Mutating a nanobody against PriB

The starting design was a nanobody modelled against the replication restart protein PriB, with all three CDR loops and part of its framework resting on the target. All structures and binding outcomes here were computed rather than measured.

The PriB sequence: MTNRLELSGVIAKDPKRSQSPAGVPHCHFVLEHRSYQREADLPRQVYCYINVVSSGKGLQVLTQDLAVGVHTKVAGFISYQTGRNGIGKLVLHADHIEIICSGD

The starting nanobody: QVQLVESGGALVQPGGSLRLSCAASGFTFSTIVDSWYRQAPGKEREWVAAINYYENPPSYEDSVKGRFTISRDDARNTVYLQMNSLKPEDTAVYYCARLAKRGGKIARYWGQGTQVTVSS

The predicted pose of the binder on its target:
């Protein structure tokens, strides 16, 4: 079953960095996306937030530089995750992260 | 040689205001984001505010929204933090930081910090 999402946006909240008991590093951040898309041949403004988690040392080299206001492109799989308060959130588990700079 | 220099830290009473400045020099390459962080004694450095070079508005940590304003003056290569309605919990060393791309490599640069003390 295919589960692949690619999204670009600006980091909206200060990234939180942690480590599992087994020593696996994690970086959690929120990606704010704004764009104009076409739907039924009409333009549509799109605005959304998504929670992103990056796990493992392979991505840590890049995630150490992430900060609020950084423009990034992320790709991975999505999962719906219910928190302790019973409120669920959509989480993108990133396996690819790219910092987008002007002129790219 | 790149440099960030903060100024404007002082001792103020609760409810007072301060304006911090961060003068940048030697940056001849692309700036991605300018930020303010703070570190209280015995605590980890925490993010306060950020301003980037896209069209989106500046971002703020929840506890400072409505009280602090980040701005920049591109002609002077200076970033500001206007702090109003100061509280004792705002006491910290305030650092400016710049994330920039130099020769394809992204790096974060820090200033030396300026002390803000809010006490009666």
């Amino acid at each position: 079953m295919t589960n692949r999402l690619e999204l670009s946006g600006v980091i909206a909240k200060d990234p939180k960095r942690s480590q599992s008991p087994a020593g696996v590093p994690h970086c959690h951040f929120v990606l704010e996306h704004r764009s104009y898309q076409r739907e039924a041949d009409l333009p549509r403004q799109v605005y959304c937030y998504i929670n992103v988690v990056s796990s493992g040392k392979g991505l840590q080299v890049l995630t150490q530089d992430l900060a609020v206001g950084v423009h990034t492109k992320v790709a991975g799989f999505i999962s719906y995750q219910t928190g302790r308060n019973g409120i669920g959130k959509l989480v993108l588990h990133a396996d690819h992260i790219e910092i987008i700079c002007s002129g790219d | 040689q790149v440099q960030l220099v903060e100024s404007g830290g002082a001792l103020v009473q609760p409810g007072g205001s301060l304006r911090l400045s961060c003068a940048a020099s030697g940056f001849t390459f692309s700036t991605i984001v300018d930020s303010w962080y703070r570190q209280a004694p015995g605590k980890e450095r925490e993010w306060v505010a950020a301003i980037n070079y896209y069209e989106n508005p500046p971002s703020y940590e929840d506890s400072v929204k409505g009280r602090f304003t980040i701005s920049r003056d591109d002609a002077r290569n200076t970033v500001y933090l206007q702090m109003n309605s100061l509280k004792p919990e705002d006491t910290a060393v305030y650092y400016c930081a710049r994330l920039a791309k130099r020769g394809g490599k992204i790096a974060r640069y820090w200033g030396q910090g300026t002390q803000v003390t809010v006490s009666s």

Residues are numbered sequentially along each chain, not by an antibody scheme. The nanobody's Trp47 and Ala50 lay against PriB Val68, its Asn52 hydrogen-bonded to the backbone of PriB Gly69, and its Ile32 covered PriB Val70 and Cys101. From CDR3, Ile106 met the target's Asp65 and Ile99, while Arg108 hydrogen-bonded to the target's backbone at Asp65 and Leu66. Each candidate was made by mutating the running best, initially this nanobody.

The first candidate, Y53H in CDR2, left predicted binding essentially unchanged. The tyrosine had no steady partner, and histidine only grazed PriB Ser102, while the neighbouring binder residue Tyr54 lost its hydrogen bond to the backbone of PriB Ile100. The mutation was not kept.

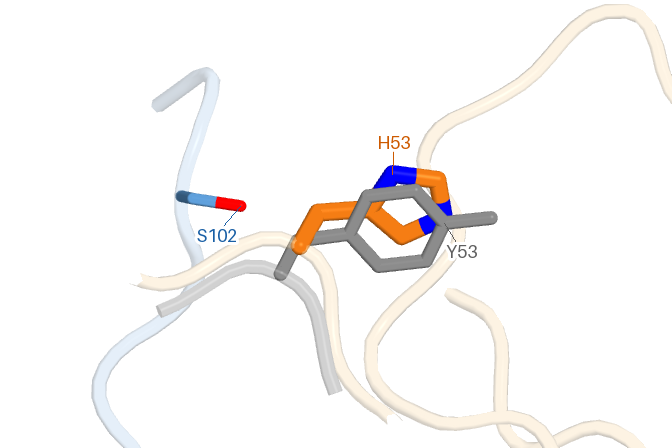
Y53H is shown near PriB Ser102, with the old side chain in gray, the new one in orange and target residues in blue. The close-ups each come from a single predicted structure, whose polar contacts are dashed; the discussion ignores those that don't recur across predictions.

Next came L99R in CDR3, which greatly reduced predicted binding. Leucine had lightly touched PriB Asp65 and Val70; with arginine, the nanobody could not be placed reliably. Despite the nearby aspartate, this site may have had no room for a long, charged side chain.

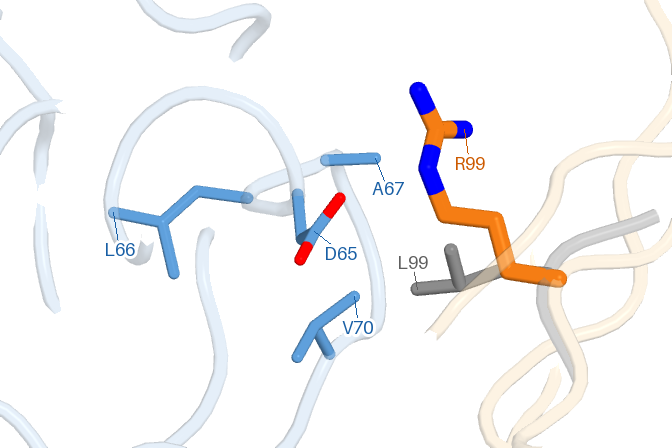
L99R is shown with PriB Asp65, Leu66, Ala67 and Val70.

With N52D in CDR2, the modelled interface deteriorated badly, and no dependable binding arrangement emerged. Asparagine's amide can donate a hydrogen bond and aspartate's carboxylate cannot, so the link to the backbone of PriB Gly69 was the likely casualty.

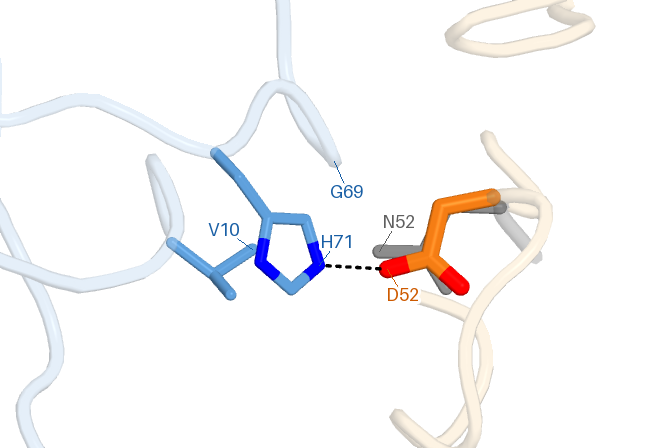
N52D is shown with PriB Val10, Gly69 and His71.

P57A, also in CDR2, outperformed the starting design in silico. Neither proline nor alanine made steady contact with PriB, so contacts did not explain the gain, though removing the proline ring may have let the loop settle differently. This candidate became the running best.

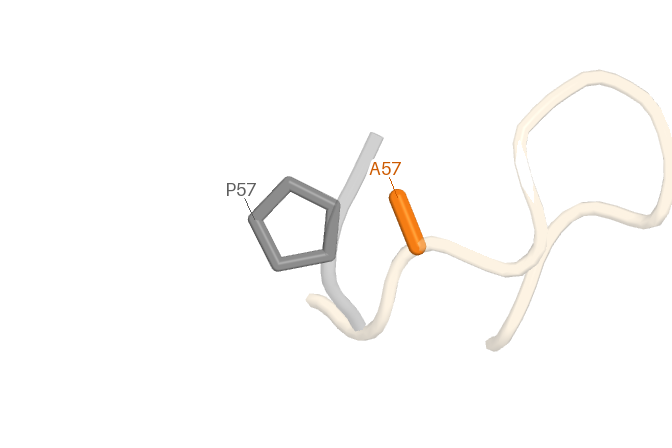
P57A is shown with the old binder laid onto the new pose and no target residue close enough to draw.

The combination I32W/N52H/R108V was predicted to destabilize the complex severely. It altered the CDR1 contact with PriB Cys101, the CDR2 bond to PriB Gly69 and the CDR3 bonds to PriB Asp65 and Leu66 together. The resulting model was too uncertain to interpret, and no single mutation could be blamed.

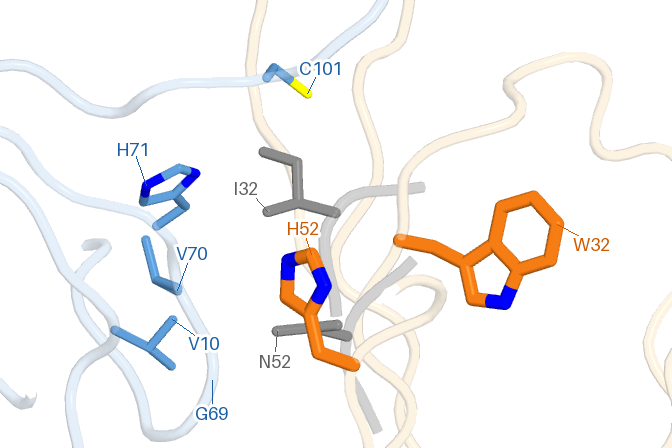
N52H and I32W are shown with PriB Val10, Gly69, Val70, His71 and Cys101.

N52D, tried again with Ala57 in place, reduced predicted binding. This time aspartate sat against PriB Gly69 and His71 and hydrogen-bonded to the histidine, while binder Tyr54 and Glu55 gained contacts with PriB Ile100 and His71, respectively. These additions apparently did not repay the lost backbone bond to Gly69.

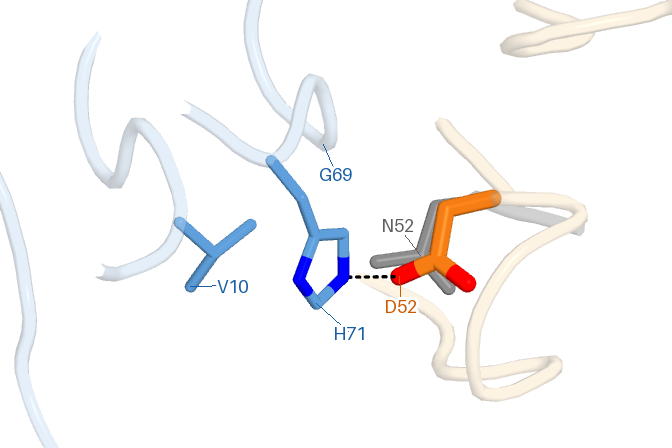
N52D appears beside PriB Val10, Gly69 and His71.

Y54E/P58T/A107T underperformed the running best in silico by a wide margin. In CDR2, Tyr54 had leaned on PriB His71, whereas Pro58, like Ala107 in CDR3, had no steady partner. No trustworthy complex was obtained, leaving it open whether a lost contact or altered loop shape was responsible.

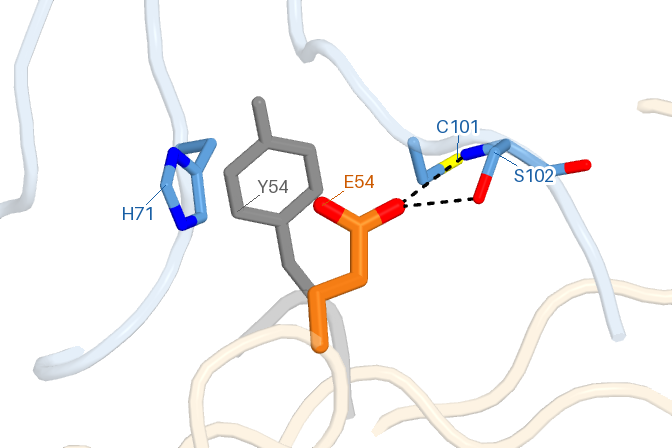
Y54E is shown with PriB His71, Cys101 and Ser102.

Predicted binding was about the same after R108N in CDR3. The shorter asparagine gave up the backbone bonds to PriB Asp65 and Leu66 and merely brushed Asp65. It also removed a positive charge near PriB Arg17, so lost bonding and relieved repulsion may have cancelled. Arginine was retained.

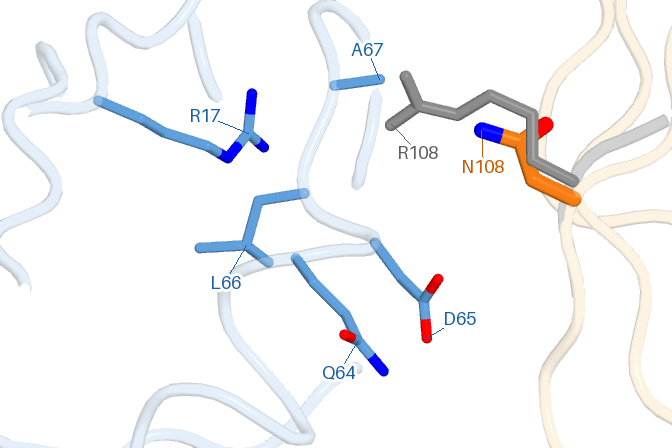
R108N is shown with PriB Arg17 and Gln64 through Ala67.

N52H on its own sharply reduced predicted binding, leaving the nanobody without a convincing placement. The bulkier ring probably could not reproduce asparagine's fit against the backbone of PriB Gly69. This mutation could therefore have been enough to account for the earlier I32W/N52H/R108V result, though that did not clear the other two.

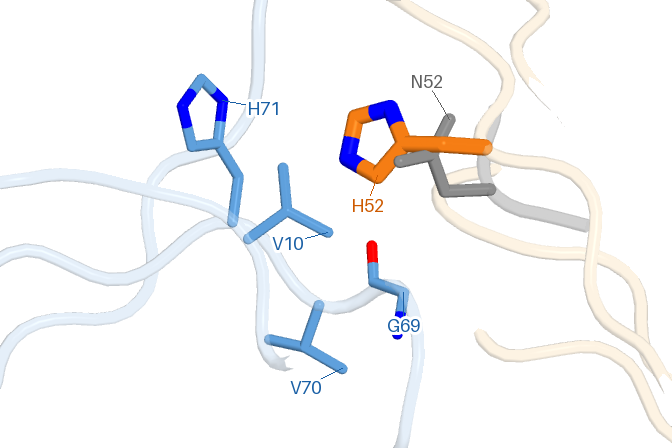
N52H is shown with PriB Val10, Gly69, Val70 and His71.

In CDR1, V33L was predicted to destabilize the complex. Leucine still met PriB Gly69, and the binder gained contacts elsewhere with the target's Asp65, Ile99 and Ile100. However, binder Ala50 came away from PriB Val68, suggesting that the longer side chain disturbed the close fit at the centre.

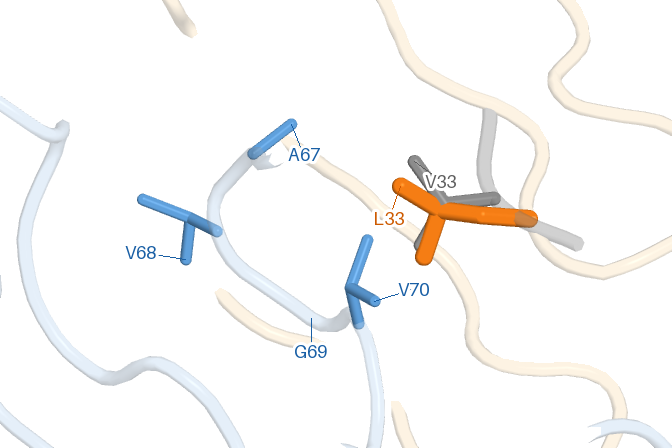
V33L is shown with PriB Ala67 through Val70.

The R108L candidate underperformed in silico. Like asparagine, leucine lost the backbone bonds, removed the charge and only skimmed PriB Asp65. Since asparagine had been tolerated, the likely difference was polarity: a hydrocarbon side chain is a poor neighbour for an aspartate and exposed backbone groups.

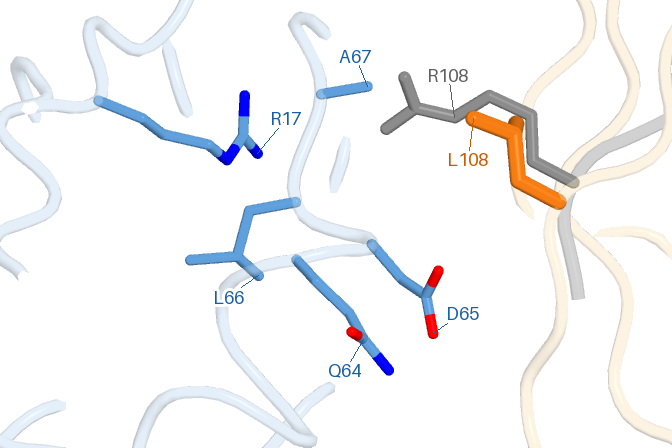
R108L is shown with PriB Arg17 and Gln64 through Ala67.

When L99R was repeated on the Ala57 background, predicted binding was again greatly reduced. Leucine's light contacts with PriB Asp65 and Val70 gave way to an unreliable model, strengthening the inference that arginine's size or charge did not suit this position.

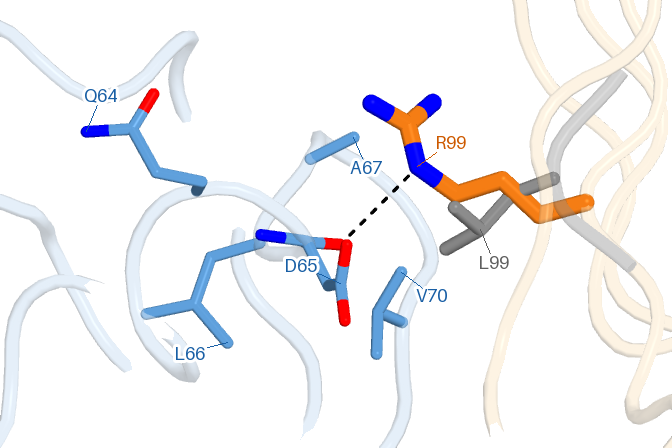
L99R appears beside PriB Gln64 through Ala67, and Val70.

V33A made the modelled interface deteriorate drastically. Valine had rested on PriB Gly69, and with alanine no well-defined complex was found. Glycine has no side chain, so its partner must supply the bulk. Taken with the leucine result, this suggested a narrow size preference around valine.

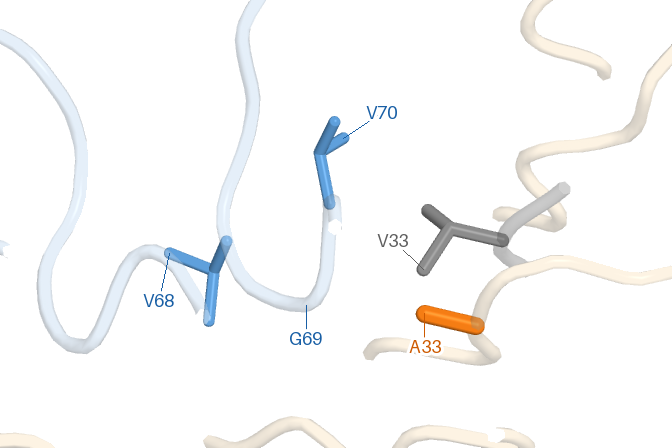
V33A is shown with PriB Val68, Gly69 and Val70.

The CDR2 combination Y53H/Y54I/N56G reduced predicted binding. Isoleucine preserved the contact with PriB His71, position 53 lost only a faint touch on PriB Ser102, and position 56 had no steady partner before or after. These small differences did not explain the decline, and the P57A design remained the running best.

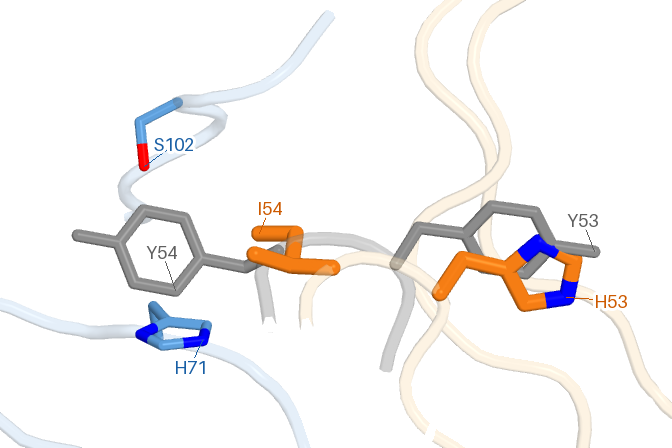
Y54I and Y53H are shown with PriB His71 and Ser102.

With Y54E/E55L/L99V, the modelled interface improved. Where Tyr54 had leaned on PriB His71, Glu54 lay along PriB Cys101 and Ser102, hydrogen-bonding to the serine's backbone and side chain, both natural donors for a carboxylate. Binder Leu55 grazed PriB Val10, and binder Val99 lightly touched PriB Asp65, Ala67 and Val70.

Contacts shifted elsewhere too. In CDR3, Ile106 reached PriB Leu62, and Arg108 traded its backbone bond to PriB Asp65 for one to Gln64, while settling against Asp65. Binder Ile32 left PriB Cys101, and binder Asn52 sat less snugly on PriB Gly69 but kept its hydrogen bond. No mutation could be credited alone, particularly as Y54E had also appeared in a much poorer candidate. All three were carried forward.

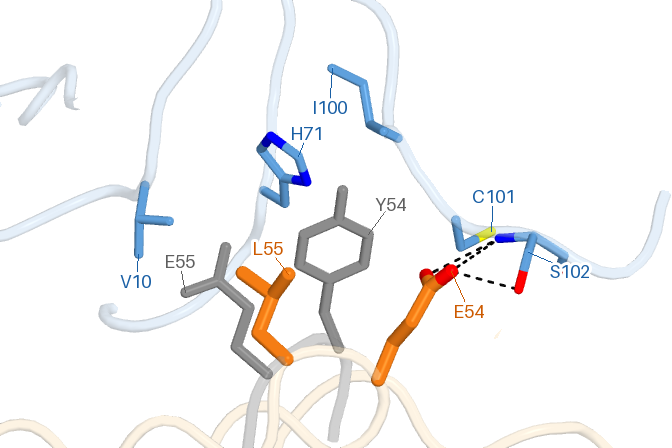
Y54E and E55L are shown with PriB Val10, His71, Ile100, Cys101 and Ser102.

S59R in CDR2 was predicted to stabilize the complex further. Serine had scarcely reached PriB Val68, whereas arginine stretched across PriB Val10 and Val68 and formed a salt bridge with the target's Glu32. Its hydrocarbon stem and charged tip plausibly suited a hydrophobic patch bordered by an acid, and it was kept.

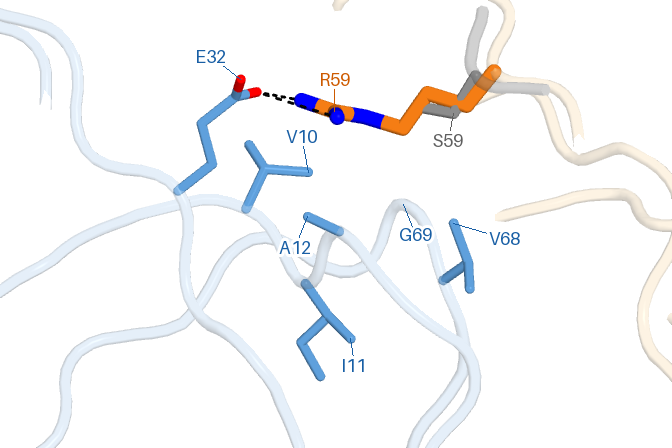
S59R is shown with PriB residues including Val10, Glu32 and Val68.

The best design overall was thus Y54E/E55L/P57A/S59R/L99V. It far outperformed the starting nanobody in silico, and its interface was modelled with confidence.

Its sequence: QVQLVESGGALVQPGGSLRLSCAASGFTFSTIVDSWYRQAPGKEREWVAAINYELNAPRYEDSVKGRFTISRDDARNTVYLQMNSLKPEDTAVYYCARVAKRGGKIARYWGQGTQVTVSS

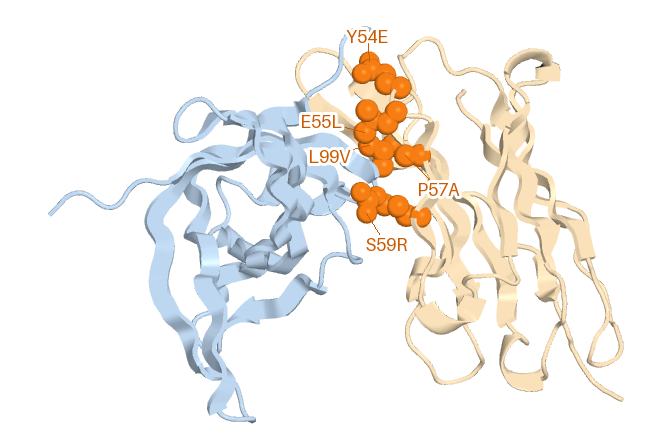
The whole final complex is shown with PriB in pale blue, the nanobody in pale orange and the side chains that differ from the start as orange spheres.

So what did PriB want from a binder? The predictions favored a close fit over the target's Val68, Gly69 and Val70, supplied by the nanobody's hydrophobic Ile32, Val33, Trp47 and Ala50, with Asn52 bonding to the backbone. Beside that core, they favored arginine at binder position 59, reaching PriB Glu32, and alanine over proline at binder position 57. Glutamate at binder position 54 engaged PriB Ser102, although its support came only from a combination. In CDR3, hydrophobic Ile106 covered the patch around PriB Leu62 and Leu66, position 99 accommodated leucine or valine, and position 108 did best with a polar side chain. The changes to avoid in the binder, by these predictions, were aspartate or histidine at 52, shrinking or lengthening the valine at 33, arginine at 99 and leucine at 108.